The target was a bacterial pyridoxamine 5'-phosphate oxidase putative domain-containing protein.

Target sequence: MSENANPIQAMDSQRVWELLTQLPYGRLAVQAAGLVDIFPVNYVVSQCKLYFRTAQGTKLASLVVNHHVAFEVDRVRDGHVESVVVHGRARRLETRAELEAAEELPLQPWAPTEKFHYVVLEPDDATGREFTMHTGADPQPA

Starting antibody Fv, with heavy (HC) and light (LC) chains each numbered sequentially: VH: QVQLVQSGAEVKKPGASVKVSCKAFGYTFTKHPIHWVRQAPGQGLEWVGWIGGKRGRPNYAQKFQGRVTMTRDTSISTAYMELSRLRSDDTAVYYCAREGNFSGTDGIWGQGTMVTVSS VL: DIQMTQSPSSVSASVGDRVTIACRASESVGSGLNWYQQRPGKAPQLLIYAADGLASGVPSRFSGSGSGTDFTLTINSLQPEDFATYYCQQVNSIPFTFGGGTKLEIK

Co-folded model of the target and the binder:
Amino acid sequence: MSENANPIQAMDSQRVWELLTQLPYGRLAVQAAGLVDIFPVNYVVSQCKLYFRTAQGTKLASLVVNHHVAFEVDRVRDGHVESVVVHGRARRLETRAELEAAEELPLQPWAPTEKFHYVVLEPDDATGREFTMHTGADPQPA
Amino acid sequence: QVQLVQSGAEVKKPGASVKVSCKAFGYTFTKHPIHWVRQAPGQGLEWVGWIGGKRGRPNYAQKFQGRVTMTRDTSISTAYMELSRLRSDDTAVYYCAREGNFSGTDGIWGQGTMVTVSS
Amino acid sequence: DIQMTQSPSSVSASVGDRVTIACRASESVGSGLNWYQQRPGKAPQLLIYAADGLASGVPSRFSGSGSGTDFTLTINSLQPEDFATYYCQQVNSIPFTFGGGTKLEIK
Repeated sequence: MSENANPIQAMDSQRVWELLTQLPYGRLAVQAAGLVDIFPVNYVVSQCKLYFRTAQGTKLASLVVNHHVAFEVDRVRDGHVESVVVHGRARRLETRAELEAAEELPLQPWAPTEKFHYVVLEPDDATGREFTMHTGADPQPA
Repeated sequence: QVQLVQSGAEVKKPGASVKVSCKAFGYTFTKHPIHWVRQAPGQGLEWVGWIGGKRGRPNYAQKFQGRVTMTRDTSISTAYMELSRLRSDDTAVYYCAREGNFSGTDGIWGQGTMVTVSS
Repeated sequence: DIQMTQSPSSVSASVGDRVTIACRASESVGSGLNWYQQRPGKAPQLLIYAADGLASGVPSRFSGSGSGTDFTLTINSLQPEDFATYYCQQVNSIPFTFGGGTKLEIK
């Protein structure tokens, strides 16, 4: 049986982490009280974790404290799609050691005068899927 | 070709200090932190600390706090580790290692610097 | 500090054997665990990152698994060049502590 009969393939872990490192933005999904919100975030990968800033006083800043979250990045090149989803826990950095380490990261501020928190996403898993888009044939409806 | 080249072996007496250098080649020095790891003869690996890439701030394992100083000179792409008040149990090979893009220390390690402390 | 405990401290095996090395963390490190190979007189080399990610250029006979506190490195079809000492390292929290090492000897 041919693997080409299955258009969606799993990505290995090396490619998952390479994609996460190469892309500058992703989408963070957070659930609270039965509602799911999605926020675009600039992030940096370091030490197998994802780091980003949240502006103080925003909905995102209040939602990321000690919560289970999902994070997604994707890339399309020549009709080939790669998508990575990370599940894990988000928490605010609060210790001086953690904050000093985060200042070494190449995170860009959204605005130079905004106050912010550093947030870390500690992954429980990171999985990727890839496929090639076809331009000539539609899949059968379910 | 990315590489780290360390200074040569040192023999020191107890109570002295040693300063080991680690010169980086083939990459943008300030984009990657430098870690320092030591290995006493016949023993395992021990993390000493790291110095950040962007601001150059160090972080030390508590065991070495007060005796180790990590610095760098970005104009010559060189990191330094200085260990003071040496004891015989500081005898070890000292490695520098580059922090990887997403993993801790990556496959780019210096060749090691043997520091022998003997009376 | 997170303590990393490796077992066994040494193992003897034959070419072609399957070898499994364990690493236990004193508290959860999530997926933040690396494995290194160190040949005598050489610097360590990265084998596995993020618990299960194979580093570039590392043969597929090496694999890693685990999450949280319990991790394994597996070497399938052991080769003569795999004679070395293997270390785990947690990279979740400073200080980034290493396990005590496992020396692999080929019979």

All structures and binding effects described here were computed, and experiments would be needed to confirm them.

## Trial 1: LC position 91

LC V91Q was predicted to bind much more weakly, and the starting design remained the current lead. In CDR-L3, Val91 had rested against target Gln47 while its backbone hydrogen-bonded to target Lys49. The variant could not be placed reliably on the target, possibly because the longer, polar glutamine did not fit the space valine occupied.

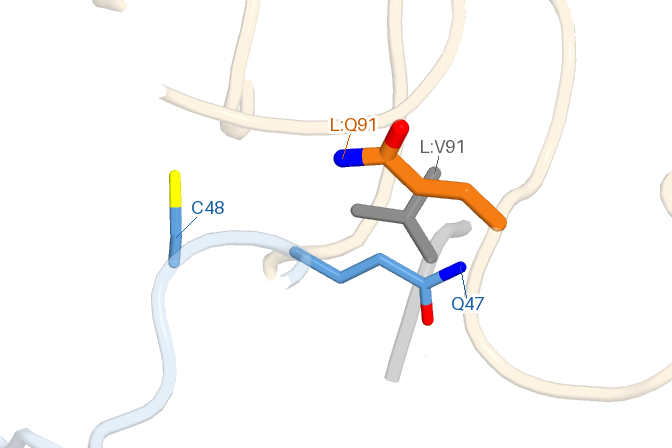
LC V91Q, with the old side chain in gray, the new one in orange, and target Gln47 and Cys48 in blue. The close-ups each come from a single predicted structure, whose polar contacts are dashed; the text goes by what most predictions agree on, which may be fewer bonds.

## Trial 2: LC positions 31 and 50

LC S31G/A50T had a strongly negative predicted effect and was dropped. Ser31 in CDR-L1 had only grazed target Pro123 and Asp124, whereas Ala50 in CDR-L2 had packed against target Trp17 and Cys48. No dependable complex emerged. The branched threonine may have crowded that patch, or glycine may have loosened CDR-L1.

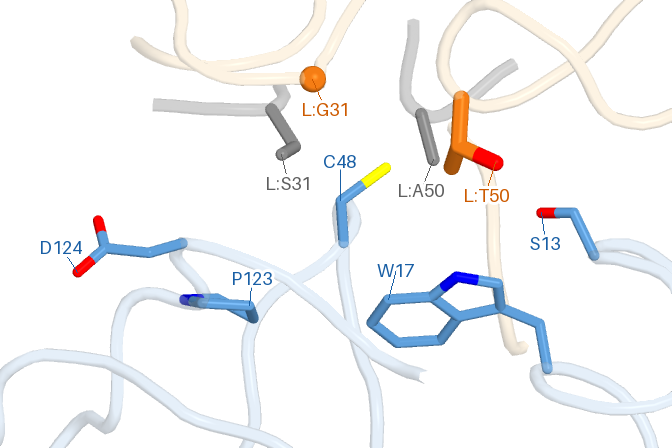
LC S31G/A50T with target Ser13, Trp17, Cys48, Pro123 and Asp124.

## Trial 3: HC position 52 and LC position 30

With HC G52N/LC G30D, predicted affinity decreased sharply, and neither mutation was kept. HC Gly52 in CDR-H2 had lightly touched target Glu104, and LC Gly30 in CDR-L1 had brushed target Pro123. The variant's binding geometry was uncertain. Crowding by asparagine, or repulsion between aspartate and target Glu122 and Asp124, could have been responsible.

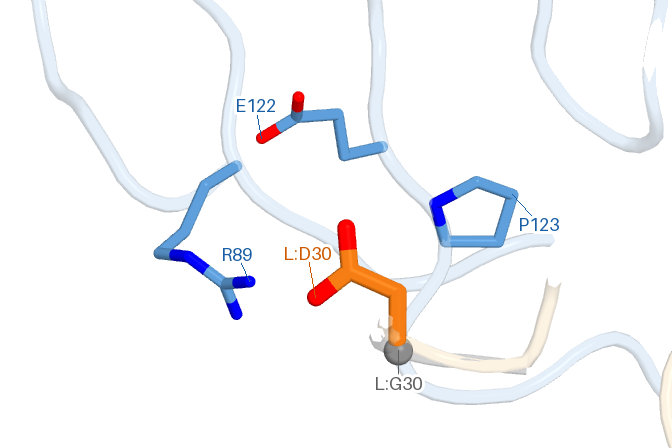
LC G30D, overlaid on the earlier design's pose, with target Arg89, Glu122 and Pro123.

## Trial 4: HC position 102

HC F102Y was predicted to bind more tightly and became the current lead. Phe102 in CDR-H3 had packed against target Trp17, Glu18 and Val45, with backbone-to-backbone hydrogen bonds to target Gln47 and Cys48. Tyrosine kept all but the Val45 contact, while LC Tyr49 stopped packing against target Gln14. The added hydroxyl may have suited this partly polar surface, but no new contact explained the gain.

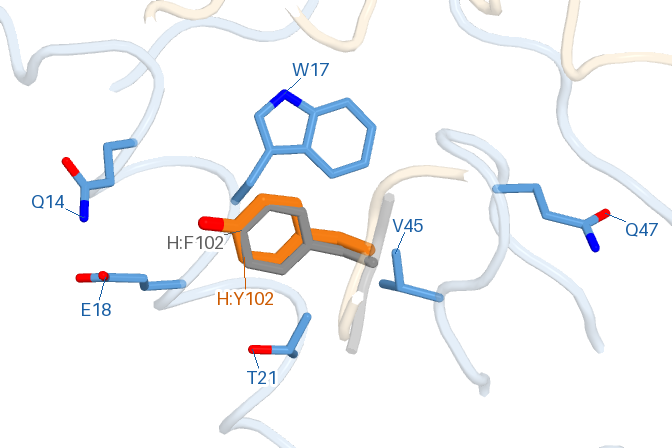
HC F102Y with target Gln14, Trp17, Glu18, Thr21, Val45 and Gln47.

## Trial 5: HC positions 52 and 99

HC G52D/E99D was expected to hurt binding severely and was set aside. Glu99 in CDR-H3 had hydrogen-bonded to target Ser46 and Gln47, and HC Gly52 had lain at the edge of target Glu104. The variant gave no trustworthy pose. Aspartate, one methylene shorter than glutamate, may have fallen short at position 99, while at position 52 it would have added bulk and negative charge beside an acidic residue.

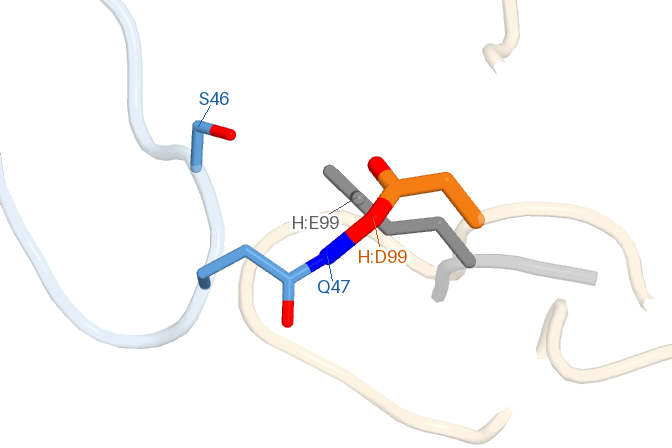
HC E99D with target Ser46 and Gln47.

## Trial 6: HC position 55 and LC position 30

HC R55H/LC G30S increased predicted affinity, and both mutations entered the current lead. In CDR-H2, Arg55 had formed a salt bridge with target Glu103. Histidine instead hydrogen-bonded to that residue's backbone and preserved the contacts with target Glu104, although HC Lys54 lost its bond to the backbone of target Leu105. LC Ser30 packed against target Glu122, where glycine had only skimmed target Pro123 and Asp124. Either new contact could have contributed, since the mutations were not tested separately.

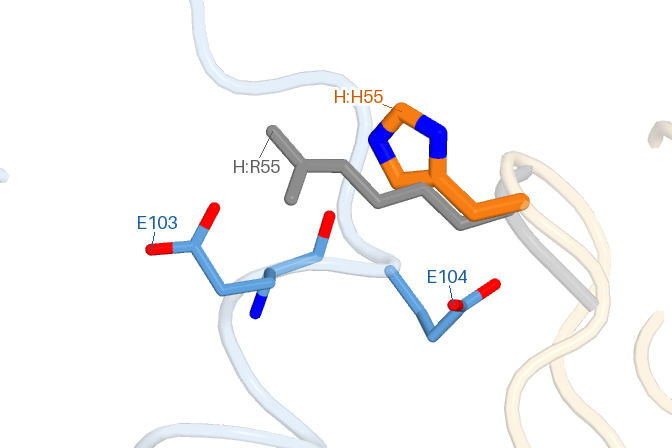
HC R55H with target Glu103 and Glu104.

## Trial 7: LC position 49

For LC Y49H, the predicted effect was strongly negative, so tyrosine stayed. This framework residue had packed against target Trp17 and hydrogen-bonded to the backbone of target Gln14, but histidine retained only the packing. Elsewhere, HC Asn101 gained contact with target Thr21, and HC Lys54 gained a backbone bond to target Glu104 while approaching the like-charged target Arg53. The smaller ring may have covered the target helix less well, although these shifts did not clearly explain so large a loss.

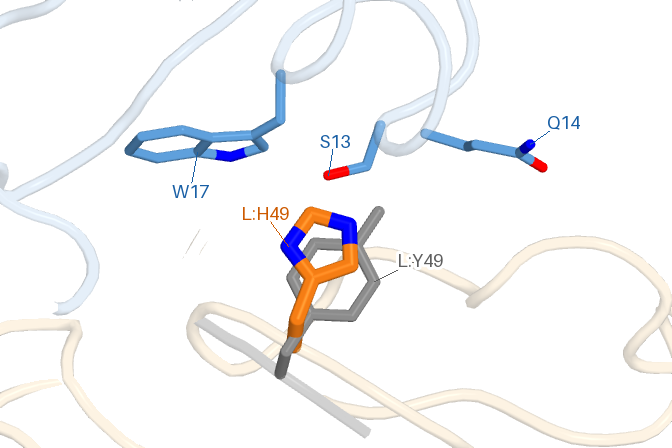
LC Y49H with target Ser13, Gln14 and Trp17.

## Trial 8: HC position 59

HC N59L left predicted affinity about the same and was not adopted. Asn59 in CDR-H2 had made glancing contacts with target Ala97, Glu100 and Ala101. Leucine settled against Ala101, but LC Ser30 lost its packing against target Glu122 and LC Ser31 its backbone bond with target Pro123. The gain and losses may have cancelled.

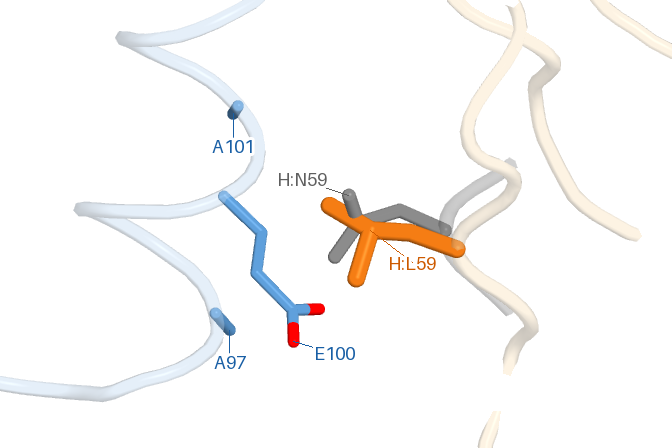
HC N59L with target Ala97, Glu100 and Ala101.

## Trial 9: HC position 54

The HC K54Y variant was predicted to bind more weakly than the current lead and was discarded. Both residues at this CDR-H2 position packed against target Glu104 and bonded to it through their backbone, so the contacts did not explain the decrease. Lysine's positive charge may have better complemented the acidic target helix.

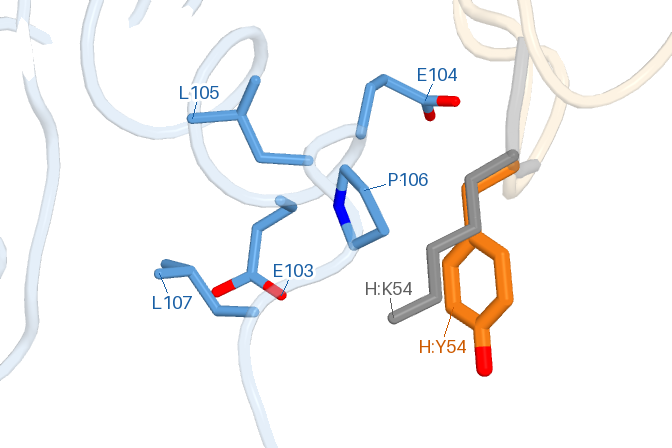
HC K54Y with target Glu103, Glu104, Leu105, Pro106 and Leu107.

## Trial 10: HC positions 56 and 57

HC G56F/R57Y caused a large decrease in predicted affinity and was not retained. Both original CDR-H2 residues had made backbone hydrogen bonds to target Glu104, and Arg57 had also packed against it. No reliable arrangement was found for the variant. Two aromatic rings may have distorted the loop around this glutamate, and losing a positive charge could have added to the cost.

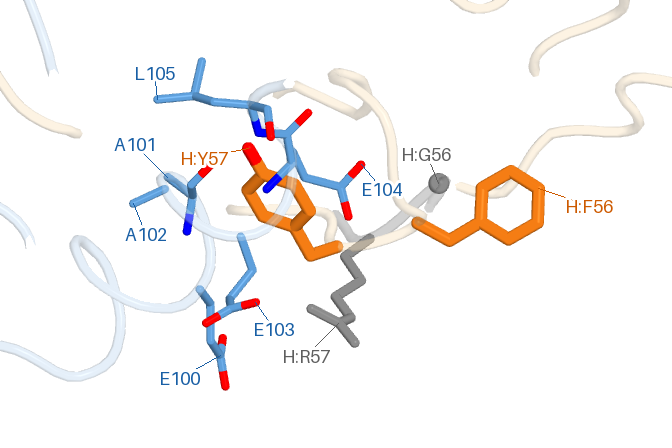
HC G56F/R57Y, overlaid on the earlier design's pose, with target residues Glu100 through Leu105.

## Trial 11: HC position 50

HC W50I was expected to hurt binding, and the current lead stood. Trp50 in CDR-H2 had lain against target Ala101, whereas isoleucine lost that contact and only just reached target Gln47. The broad indole ring probably spanned a gap that the smaller hydrophobic side chain could not.

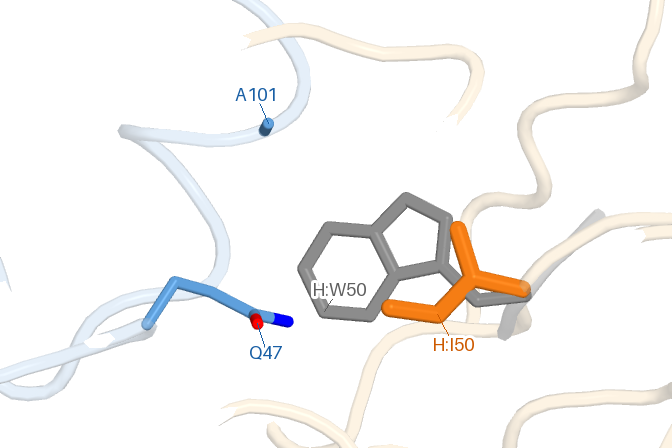
HC W50I with target Gln47 and Ala101.

## Trial 12: LC position 53

LC G53A had a positive predicted effect and joined the current lead. Glycine in CDR-L2 had scarcely reached target Ser13, but alanine packed against it, suggesting that the methyl group filled a small gap. HC Tyr102 exchanged contact with target Glu18 for Thr21, HC Lys54 approached target Arg53, and LC Val91 lost its packing against target Cys48. LC Tyr49 also lost its bond to target Gln14, so that bond alone was unlikely to explain trial 7.

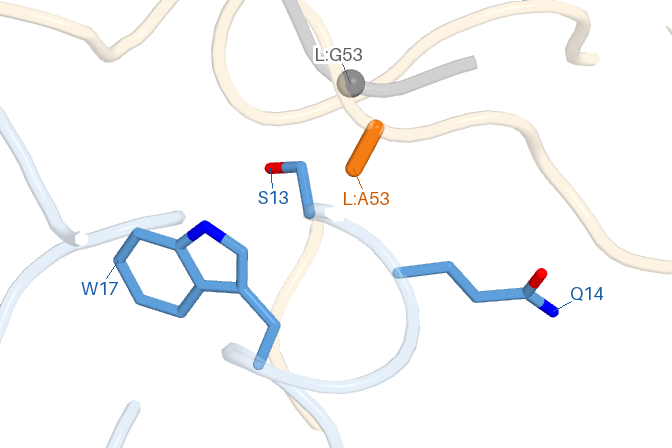
LC G53A with target Ser13, Gln14 and Trp17.

## Trial 13: HC position 102

HC Y102F, a return to phenylalanine, was predicted to be roughly neutral, and tyrosine was kept. In the current lead, Tyr102 packed against target Trp17, Thr21 and Val45 and made backbone bonds with target Gln47 and Cys48. Phenylalanine contacted target Glu18, Thr21 and Val45 without those bonds. The contacts did not account for the tie, which suggested that tyrosine's earlier advantage depended on the surrounding sequence.

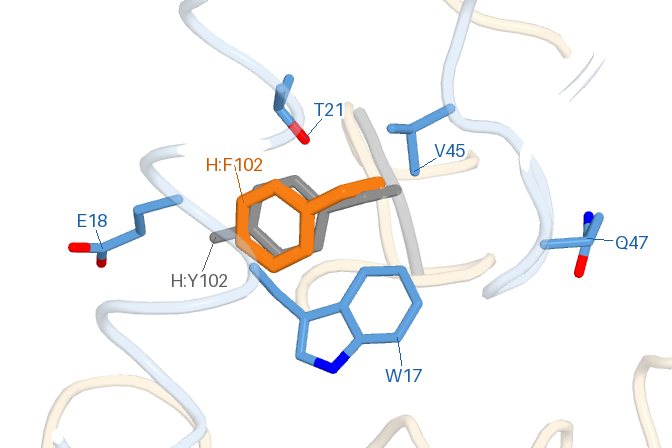
HC Y102F with target Trp17, Glu18, Thr21, Val45 and Gln47.

## Trial 14: HC positions 102 and 106

With HC Y102D/D106F, the antibody was predicted to bind far more weakly, and the pair was rejected. In CDR-H3, Tyr102 had covered target Trp17, Thr21 and Val45, while Asp106 had made no consistent target contact. The complex could not be modelled with confidence. Replacing the ring with a small charged group probably sacrificed packing, but the mutation at position 106 may also have reshaped the loop.

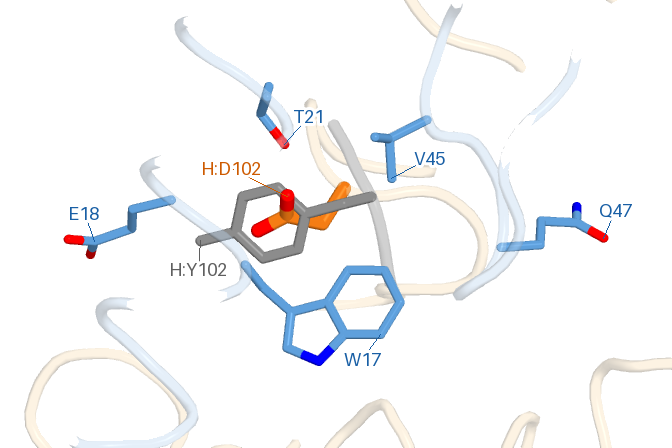
HC Y102D, overlaid on the earlier design's pose, with target Trp17, Glu18, Thr21, Val45 and Gln47.

## Trial 15: HC position 59

HC N59G made little difference to predicted affinity and was not carried forward. Asn59 had only brushed target Ala97, and glycine made no persistent contact. Together with the leucine result, this suggested that the side chain here contributed little.

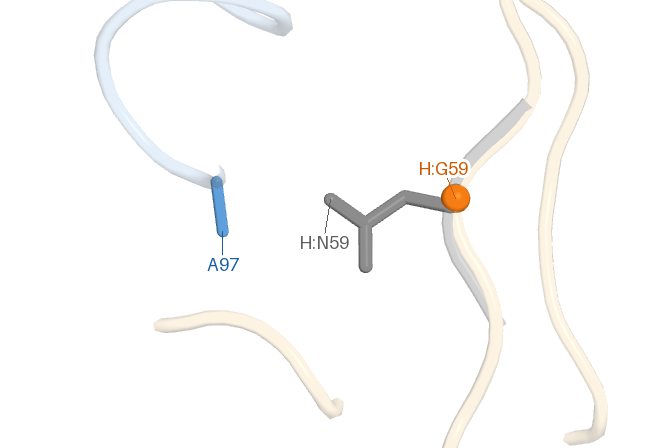
HC N59G with target Ala97.

## Final design and target preferences

The best design was the lead from trial 12, carrying HC R55H/F102Y and LC G30S/G53A. It was predicted to bind far more tightly than the starting design, with moderate confidence in the modelled interface.

Final sequence: VH: QVQLVQSGAEVKKPGASVKVSCKAFGYTFTKHPIHWVRQAPGQGLEWVGWIGGKHGRPNYAQKFQGRVTMTRDTSISTAYMELSRLRSDDTAVYYCAREGNYSGTDGIWGQGTMVTVSS VL: DIQMTQSPSSVSASVGDRVTIACRASESVSSGLNWYQQRPGKAPQLLIYAADALASGVPSRFSGSGSGTDFTLTINSLQPEDFATYYCQQVNSIPFTFGGGTKLEIK

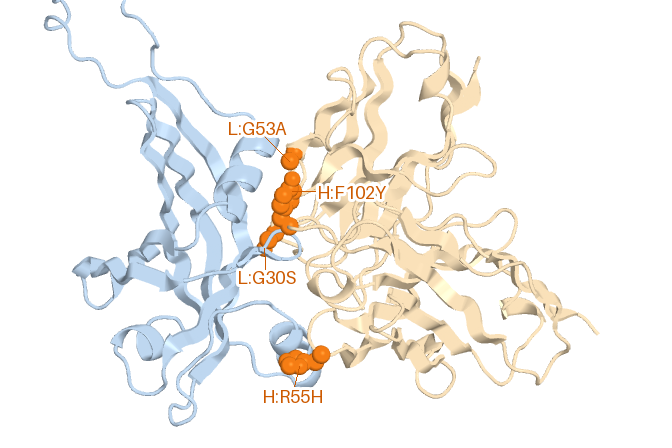
The final complex, with the target in pale blue, the binder in pale orange, and side chains that differ from the start as orange spheres.

The predictions favored a binder that engaged three main target regions. At the acidic helix, the backbone of HC residues 53 to 57 hydrogen-bonded to target Glu104, and the large ring of HC Trp50 reached target Ala101. Lysine was preferred to tyrosine at HC position 54. Along target Ser46 to Lys49, HC Glu99 supplied a long hydrogen-bonding side chain, while the hydrophobic LC Val91 and Phe96 packed against target Gln47. Around target Ser13 and Trp17, the models favored an aromatic ring at HC position 102, tyrosine at LC position 49, and small alanines at LC positions 50 and 53. HC His55 and LC Ser30 were favored as a pair, and HC position 59 tolerated both larger and smaller residues.

The predictions argued against glutamine at LC position 91 and against the smaller replacements tried for HC Trp50 and LC Tyr49. They also disfavored enlarging HC Gly52 or LC Ala50, placing aromatics at HC positions 56 and 57, and introducing aspartate at HC positions 99 or 102 or LC position 30, although each of these was tested only alongside another mutation.